The starting design is a 78-residue minibinder that lays its second and third helices against a bacterial winged helix-turn-helix transcriptional regulator.

Target sequence: MSSVPRPCVCTTVRRASRILARAFDACLESAGLNVTQLAVLRAIQRHPGEPLSRVAQDLCMDRTSLYRAVTPMQRDGWVRVSTGADARSRAAKLTSRGCHVLEAADPTWGRLQTDIVERFGRDKWALLIAELERLAACTELSTSA

Starting binder sequence: SKMTLEEAKAKMKAEFEAAAKKYKDKKKFVDAMFNIYLKYLEILTNQAENEEDDEAIKQFLQYYEELSDQFLDDFDNQ

Computed backbone of the complex, before any changes:
């Protein structure tokens, strides 16, 4: 109890995430979307017609946050959501407009992504990504009731 | 002015009732219920100002899931 490691892992990662999100959101503004929307569109593109619950799981988003992100994208015609194989599940697909939005956003995203990774150091970046995944795995429960 | 959680719940339920009378096809009925939910979710999202509003939005999802299950069960028993 006397020697709790600092700084807080949650706060440290959250701060970095918010700083990066601001930079990517500013970069993506000209393409008409933010980095969360880009992530959702990419997840749907990887697995067209799959349940939205799987998209939420893949992005580590709660369902409320995912649906809030999807609402304007469906209204704008970027995604189509319909009943999945199970009547209680929702499946999503990109429309042709959604694909065009991704295509337009990809080079802008790519320039900032490359610039950050090159400034940070490509080998250090690869190591950081692996260590972040390992850190997240440290939260897994070892027993259940 | 600002739609309360209870107003959104009541309005969504009324529209679910209307949709149940309108649609004979189960898939179309389920799609209609989801689109009604998204309509009110967008209203609640656009007016949200604080953590209490964000909590209401989470409760609205839970209500939607419970309500849509009830309507599906009723639909299946007709």
């Amino acid at each position: 109890m006397s020697s709790v490691p600092r700084p807080c892992v949650c706060t440290t990662v959250r701060r970095a995430s918010r700083i990066l999100a601001r930079a990517f959101d500013a970069c993506l503004e000209s393409a008409g979307l933010n980095v969360t929307q880009l992530a959702v569109l990419r997840a749907i593109q990887r697995h067209p017609g799959e349940p939205l619950s799987r998209v939420a799981q893949d992005l580590c988003m709660d369902r409320t946050s995912l649906y809030r992100a999807v609402t304007p994208m469906q209204r704008d015609g970027w995604v189509r959501v319909s009943t999945g194989a199970d009547a209680r599940s929702r499946a999503a697909k990109l429309t042709s407009r959604g694909c065009h939005v991704l295509e337009a956003a990809d080079p802008t995203w790519g320039r900032l992504q490359t610039d950050i990774v090159e400034r940070f150091g490509r080998d250090k970046w690869a190591l950081l990504i692996a260590e972040l995944e390992r850190l997240a795995a440290c939260t897994e429960l070892s027993t259940s009731a | 002015s600002k739609m309360t959680l209870e107003e959104a719940k009541a309005k969504m339920k009324a529209e679910f009732e209307a949709a149940a009378k309108k649609y004979k096809d189960k898939k179309k009925f389920v799609d209609a219920m989801f689109n009604i939910y998204l309509k009110y979710l967008e209203i609640l999202t656009n007016q949200a100002e604080n953590e209490e509003d964000d909590e209401a939005i989470k409760q609205f999802l839970q209500y939607y899931e419970e309500l849509s299950d009830q309507f599906l069960d009723d639909f299946d028993n007709q």

The binder's helix 2 reaches from the target's strands, around Val81, Thr83 and Arg90, to a helical surface bearing the target's Tyr67, Arg68 and Gln74. Helix 3 runs alongside, pairing acidic side chains with the target's Arg63, Arg68 and Arg88. Every structure and every shift in binding here comes from computation, not experiment. All edits are to the binder.

## Trial 1: Position 34

The first edit is phenylalanine 34 to leucine, replacing a ring that rests against the target's Tyr67, Val81 and Arg90. Predicted affinity decreases sharply from the start. No reliable bound arrangement emerges, but leucine is probably too small to fill the space between those residues.

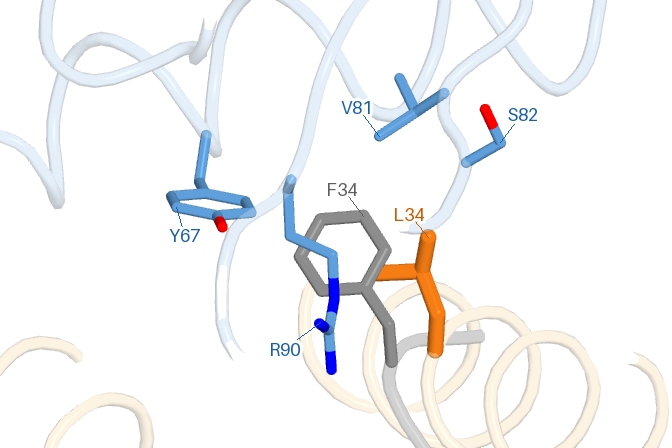
Phenylalanine 34 to leucine, with the old side chain gray, the new one orange, and the target's Tyr67, Val81, Ser82 and Arg90 blue. These views use one predicted model apiece and draw its polar contacts as dashes; the text counts only contacts that most of the models share.

## Trial 2: Positions 31 and 38

This trial pairs aspartate 31 to alanine with leucine 38 to isoleucine. Asp31 hydrogen-bonds to the target's Thr83 and forms a salt bridge with its Arg90, while Leu38 grazes the target's Tyr67, Thr71 and Gln74. The variant is a far poorer predicted binder, with no dependable placement. Losing the aspartate's polar contacts is a plausible cause, though isoleucine may contribute.

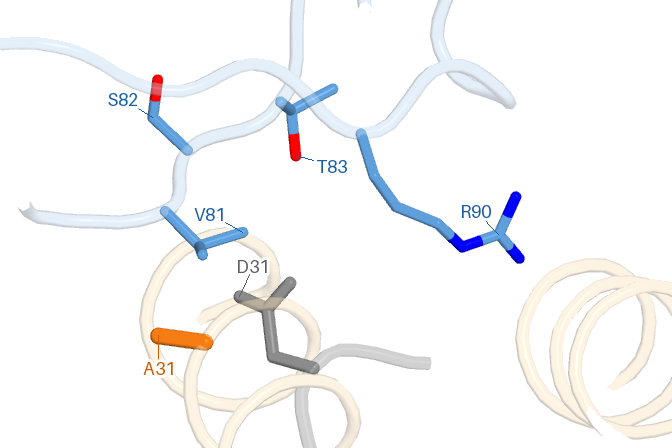
Aspartate 31 to alanine, beside the target's Val81, Ser82, Thr83 and Arg90.

## Trial 3: Position 61

Leucine 61 to glutamate changes a helix 3 residue lying against the target's Arg63, Thr64 and Tyr67. Predicted affinity decreases steeply, and the binder's position becomes uncertain. Even with an arginine nearby, this spot may be too sheltered from water for a charged group.

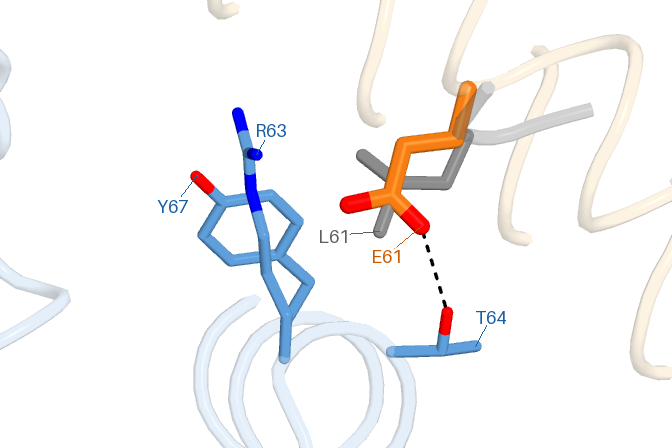
Leucine 61 to glutamate, with the target's Arg63, Thr64 and Tyr67.

## Trial 4: Position 38

Leucine 38 to tyrosine enlarges a side chain that only brushes the target's Tyr67, Thr71 and Gln74. The result is a much poorer predicted binder. There is no trustworthy complex to inspect, so crowding by the rigid ring is only a guess.

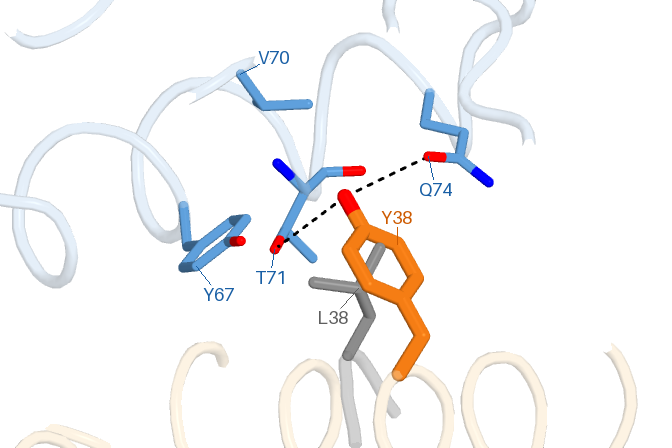
Leucine 38 to tyrosine, near the target's Tyr67, Val70, Thr71 and Gln74.

## Trial 5: Positions 27 and 31

The edits are lysine 27 to glutamate and aspartate 31 to glutamate. Lys27 just reaches the target's Thr83, whose backbone and side chain both hydrogen-bond with the binder's Asp31. Predicted affinity decreases greatly, leaving no clear binding mode. A longer acid at 31 might misalign those bonds, but the charge reversal at 27 could also matter.

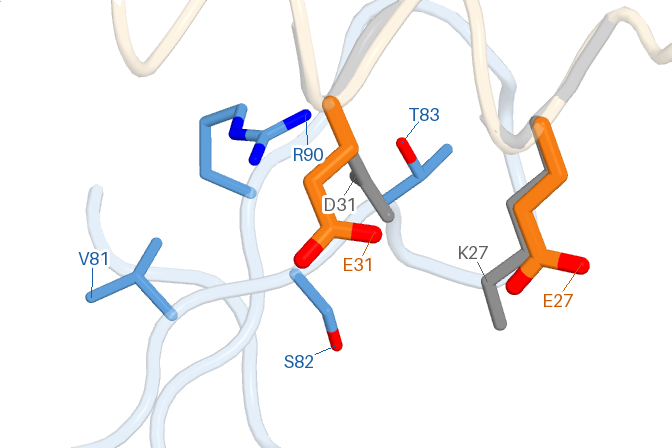
Aspartate 31 to glutamate and lysine 27 to glutamate, overlaid on the earlier design's pose beside the target's Ser82, Thr83 and Arg90.

## Trial 6: Position 34

Phenylalanine 34 to tryptophan alters the ring lying among the target's Tyr67, Val81 and Arg90. This is a far better predicted binder than the start and becomes the running best.

Trp34 keeps those contacts, reaches the target's Leu52 and hydrogen-bonds to its Gln74. The binder's Leu38 also settles against the target's Thr71. Taken with the leucine result in trial 1, this suggests a roomy site that rewards a large aromatic surface, with the indole NH adding a bond that phenylalanine cannot make.

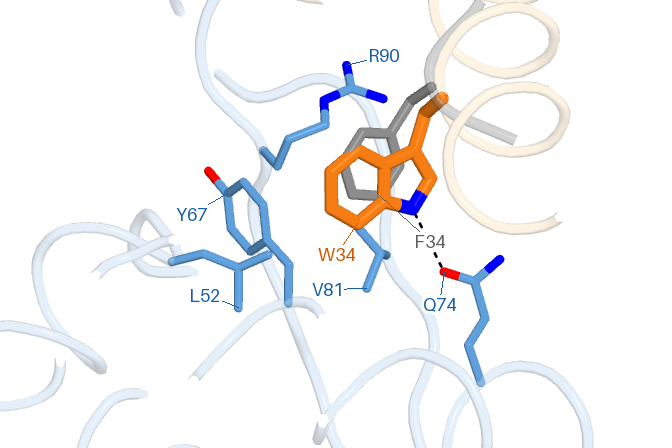
Phenylalanine 34 to tryptophan, among the target's Leu52, Tyr67, Gln74, Val81 and Arg90.

## Trial 7: Position 61

Leucine 61 to threonine shortens the side chain touching the target's Arg63, Thr64 and Tyr67. Predicted affinity increases, and the edit joins Trp34 in the running best.

Thr61 still meets the target's Thr64 and Tyr67 and now hydrogen-bonds to the former, while the binder's Glu65 leans against the target's Arg63. A small, neutral hydroxyl group seems to suit this partly polar patch without the burial cost of glutamate.

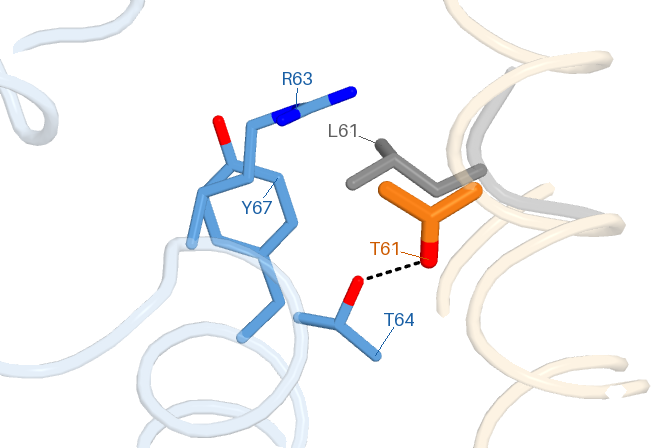
Leucine 61 to threonine, with the target's Arg63, Thr64 and Tyr67.

## Trial 8: Position 27

Lysine 27 to serine trims a residue that now rests on the target's Thr83. Predicted affinity is essentially unchanged, so lysine stays. Serine makes only glancing contact, which suggests that the long side chain contributes little.

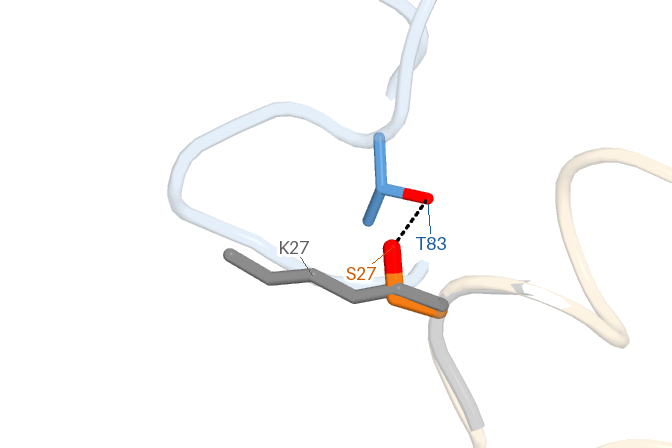
Lysine 27 to serine, next to the target's Thr83.

## Trial 9: Position 57

Isoleucine 57 to leucine reshapes a side chain set against the target's Arg68. Predicted affinity holds about level, and the edit is not kept. Leucine touches the same arginine, although the binder's Lys58 loses contact with the target's Thr64. Either hydrophobic shape appears adequate.

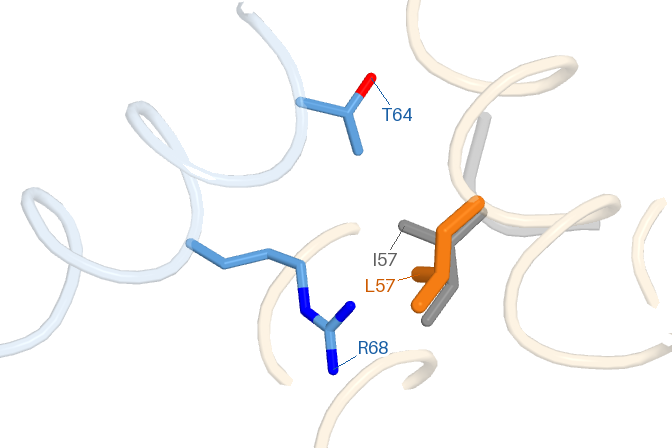
Isoleucine 57 to leucine, with the target's Thr64 and Arg68.

## Trial 10: Positions 30 and 54

Valine 30 to alanine comes with aspartate 54 to glutamate. Val30 sits on the target's Thr83, and the binder's Asp54 forms a salt bridge with the target's Arg68. The variant is a better predicted binder, and both edits carry forward.

Both contacts persist. The binder's Lys26 and Leu72 now touch the target's Ala87, although the lysine also nears the like charge of the target's Arg88. Alanine may let that loop sit closer, or glutamate may reach its partner more comfortably, but the trial cannot separate them.

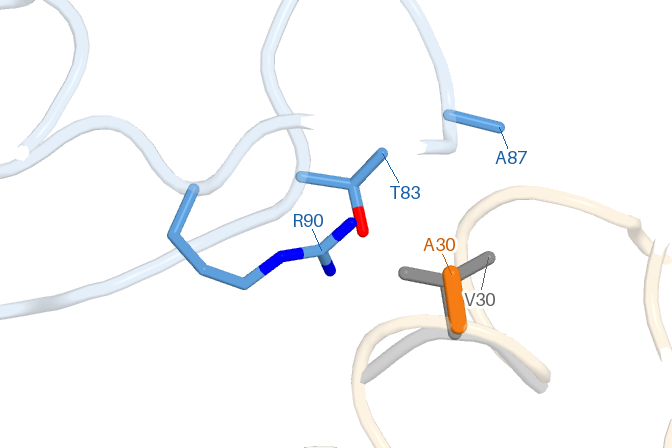
Valine 30 to alanine, near the target's Thr83, Ala87 and Arg90.

## Trial 11: Positions 37 and 64

The edits are tyrosine 37 to glutamate and tyrosine 64 to arginine. The first tyrosine lies against the target's Tyr67, and the second skims its Arg90. Predicted affinity decreases sharply.

Glu37 leaves the target's Tyr67 and hardly reaches its Arg90. The binder's Arg64 takes up contact with that tyrosine, but its Thr61 loses it. Replacing aromatic rings with charges probably disrupts the packing here, though either edit could be responsible.

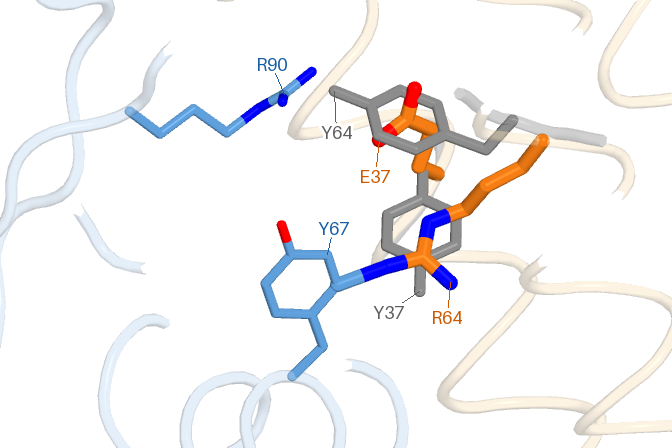
Tyrosine 64 to arginine and tyrosine 37 to glutamate, with the target's Tyr67 and Arg90.

## Trial 12: Position 41

Leucine 41 to tyrosine changes a residue nestled against the target's Tyr67 and Arg68. This gives a far poorer predicted binder. Tyr41 keeps those neighbors and adds hydrogen bonds to the target's backbone at Thr64 and Arg68, but the binder's Thr45 and Ile57 lose their hold on that arginine. The larger ring seems to displace more useful contacts than it creates.

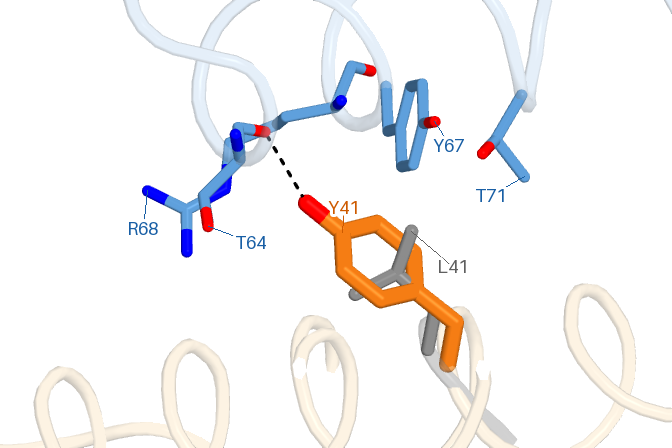
Leucine 41 to tyrosine, among the target's Thr64, Tyr67, Arg68 and Thr71.

## Trial 13: Positions 37 and 38

This trial combines tyrosine 37 to phenylalanine with leucine 38 to methionine. Tyr37 rests on the target's Tyr67, while Leu38 lightly touches the target's Tyr67, Thr71 and Gln74. Predicted affinity stays about the same, and neither edit is kept.

Phe37 preserves the ring contact, hinting that the hydroxyl is dispensable. Met38 reaches the target's Val70 and Thr71, and the binder's Leu41 also meets that threonine, with no evident net benefit.

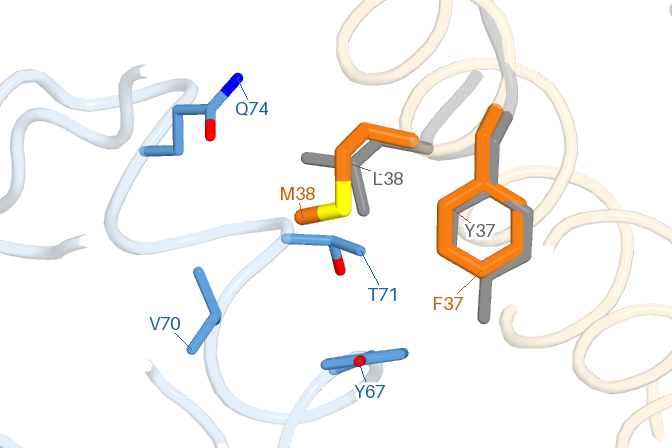
Leucine 38 to methionine and tyrosine 37 to phenylalanine, with the target's Tyr67, Val70, Thr71 and Gln74.

## Trial 14: Positions 38 and 76

Leucine 38 to tyrosine is now paired with aspartate 76 to histidine. The leucine grazes the target's helical surface, and the aspartate just reaches its Arg88. The variant is a poorer predicted binder.

Tyr38 presses against the target's Thr71 and Gln74, while the binder's His76 makes no lasting contact. Trial 4 makes tyrosine the likelier cause, although its new contacts do not explain the loss.

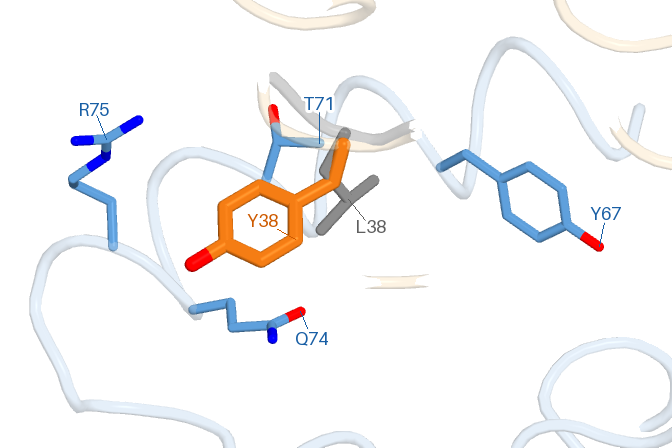
Leucine 38 to tyrosine, beside the target's Tyr67, Thr71, Gln74 and Arg75.

## Trial 15: Position 65

Glutamate 65 to proline replaces a side chain that lies along the target's Arg63 and forms a salt bridge with it. Predicted affinity decreases. Pro65 scarcely reaches the arginine, although the binder's Thr61 now touches it. The lost charge pair and proline's tendency to distort helices are both likely costs.

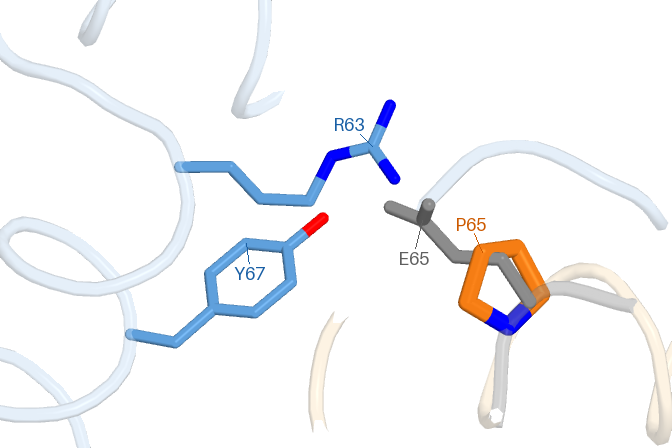
Glutamate 65 to proline, with the target's Arg63 and Tyr67.

## Trial 16: Position 45

Threonine 45 to tyrosine changes a residue that touches and hydrogen-bonds to the target's Arg68. The result is a poorer predicted binder. Tyr45 contacts the arginine without that bond, and the binder's Leu41 and Ile57 lose their packing against it. As in trial 12, a bulky ring appears to unsettle this cluster.

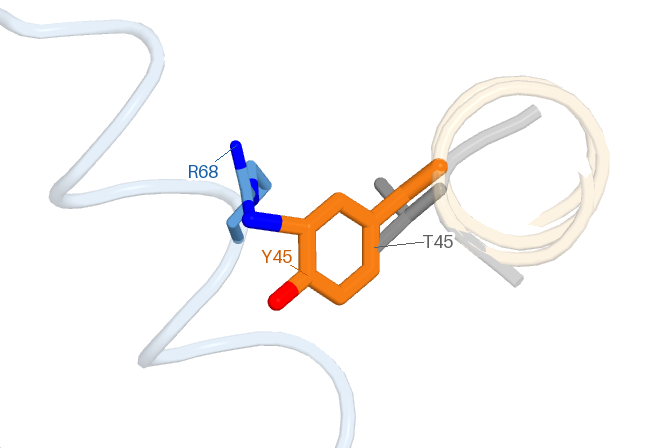
Threonine 45 to tyrosine, next to the target's Arg68.

## Trial 17: Positions 30 and 61

The edits are alanine 30 to serine and threonine 61 to isoleucine. The alanine touches the target's Thr83, while the threonine hydrogen-bonds to its Thr64 and rests on its Tyr67. Predicted affinity decreases greatly.

Ser30 gains hydrogen bonds to the target's Thr83, Ala87 and Arg90. The binder's Ile61 keeps threonine's packing but lacks its hydrogen bond. At the target's Arg68, packing by the binder's Leu41 and the bond from its Thr45 disappear. These losses may outweigh the gains, though neither edit can be singled out.

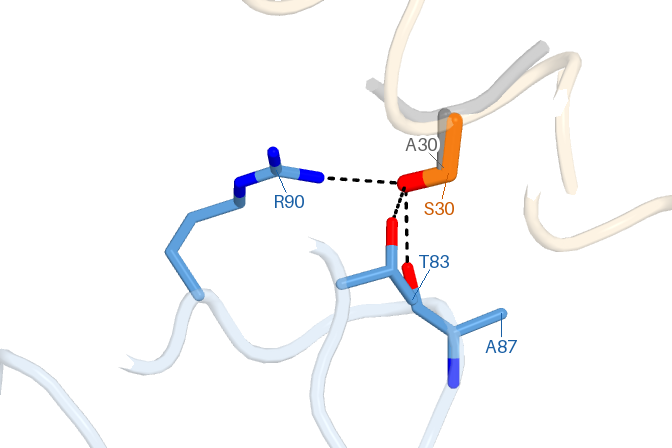
Alanine 30 to serine, with the target's Thr83, Ala87 and Arg90.

## Trial 18: Position 76

Aspartate 76 to proline alters a residue in faint contact with the target's Arg88. Predicted affinity hardly moves, and aspartate stays. Pro76 has no stable contact with the target. Proline is probably tolerated because, so near the chain's end, there is little helix or interface to disturb.

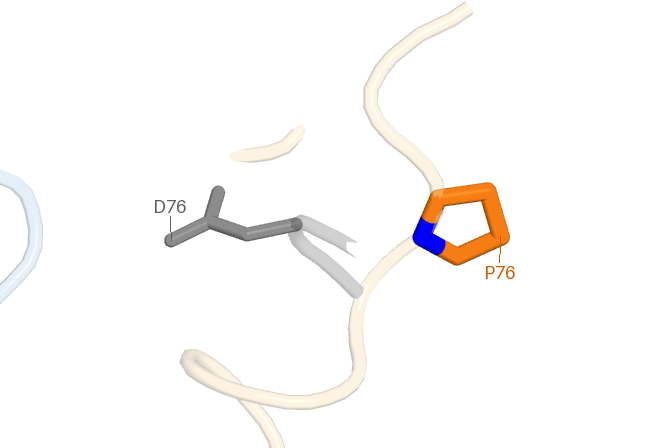
Aspartate 76 to proline, with the old binder overlaid on the new pose and no target residue near enough to draw.

## Trial 19: Positions 30 and 76

Alanine 30 to tyrosine accompanies aspartate 76 to tyrosine. The alanine sits on the target's Thr83, and the aspartate skims its Arg88. This variant is a poorer predicted binder.

Tyr30 spreads over the target's Thr83, Arg88 and Arg90 and adds hydrogen bonds, while the binder's Tyr76 only brushes the loop. The binder's Tyr64 and Glu65 also gain hydrogen bonds, but its Leu72 leaves the target's Ala87. Bulk at 30 may shift the loop, though the contacts offer no clear explanation.

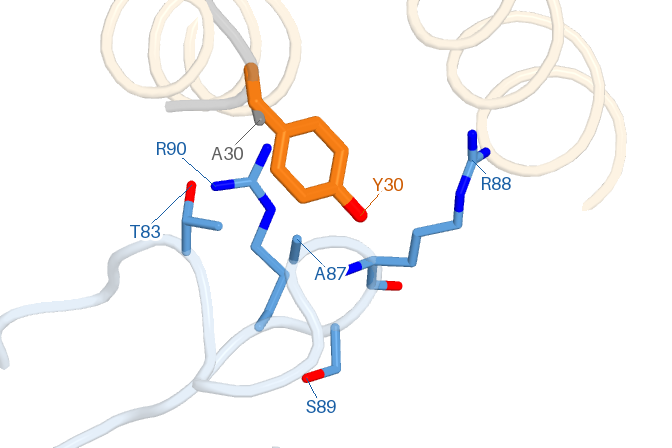
Alanine 30 to tyrosine, among the target's Thr83, Ala87, Arg88, Ser89 and Arg90.

## What this target wants

The overall best is the design from trial 10, a far better predicted binder than the start, with a confidently modelled interface. It carries valine 30 to alanine, phenylalanine 34 to tryptophan, aspartate 54 to glutamate and leucine 61 to threonine.

Final binder sequence: SKMTLEEAKAKMKAEFEAAAKKYKDKKKFADAMWNIYLKYLEILTNQAENEEDEEAIKQFTQYYEELSDQFLDDFDNQ

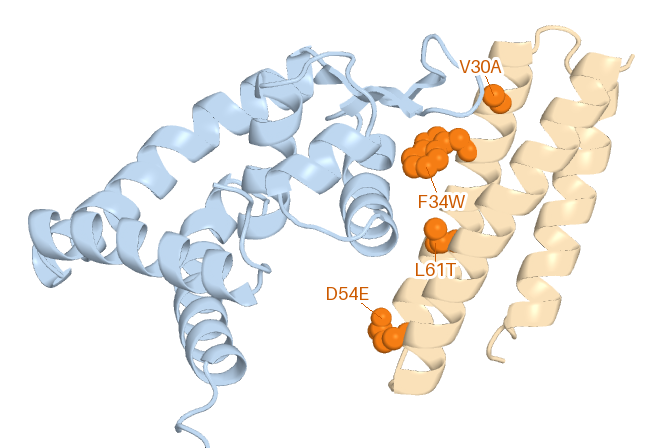
The whole final complex, with the target pale blue, the binder pale orange and the side chains that differ from the start as orange spheres.

The predictions favor a hydrophobic center built around the target's Tyr67: tryptophan at binder position 34, probably an aromatic ring at 37, and leucine at 41. Beside it, they favor a small, neutral threonine at 61 that can hydrogen-bond to the target's Thr64.

Around that center, the favored design meets the target's Arg75, Arg68 and Arg63 with glutamates at 42, 54 and 65, and its Arg88 with aspartates at 69 and 73, though 42, 69 and 73 are untested. The binder's Thr45 hydrogen-bonds to the target's Arg68, and the binder's Ala30 and Asp31 fit against the target's Thr83. Support for the choices at 30, 31, 37 and 54 comes only from paired edits.

The predictions leave some freedom at binder positions 27, 57 and 76. They argue against shrinking 34, placing glutamate at 61 or proline at 65, and putting tyrosine at 38, 41 or 45, where even added contacts do not make a better predicted binder.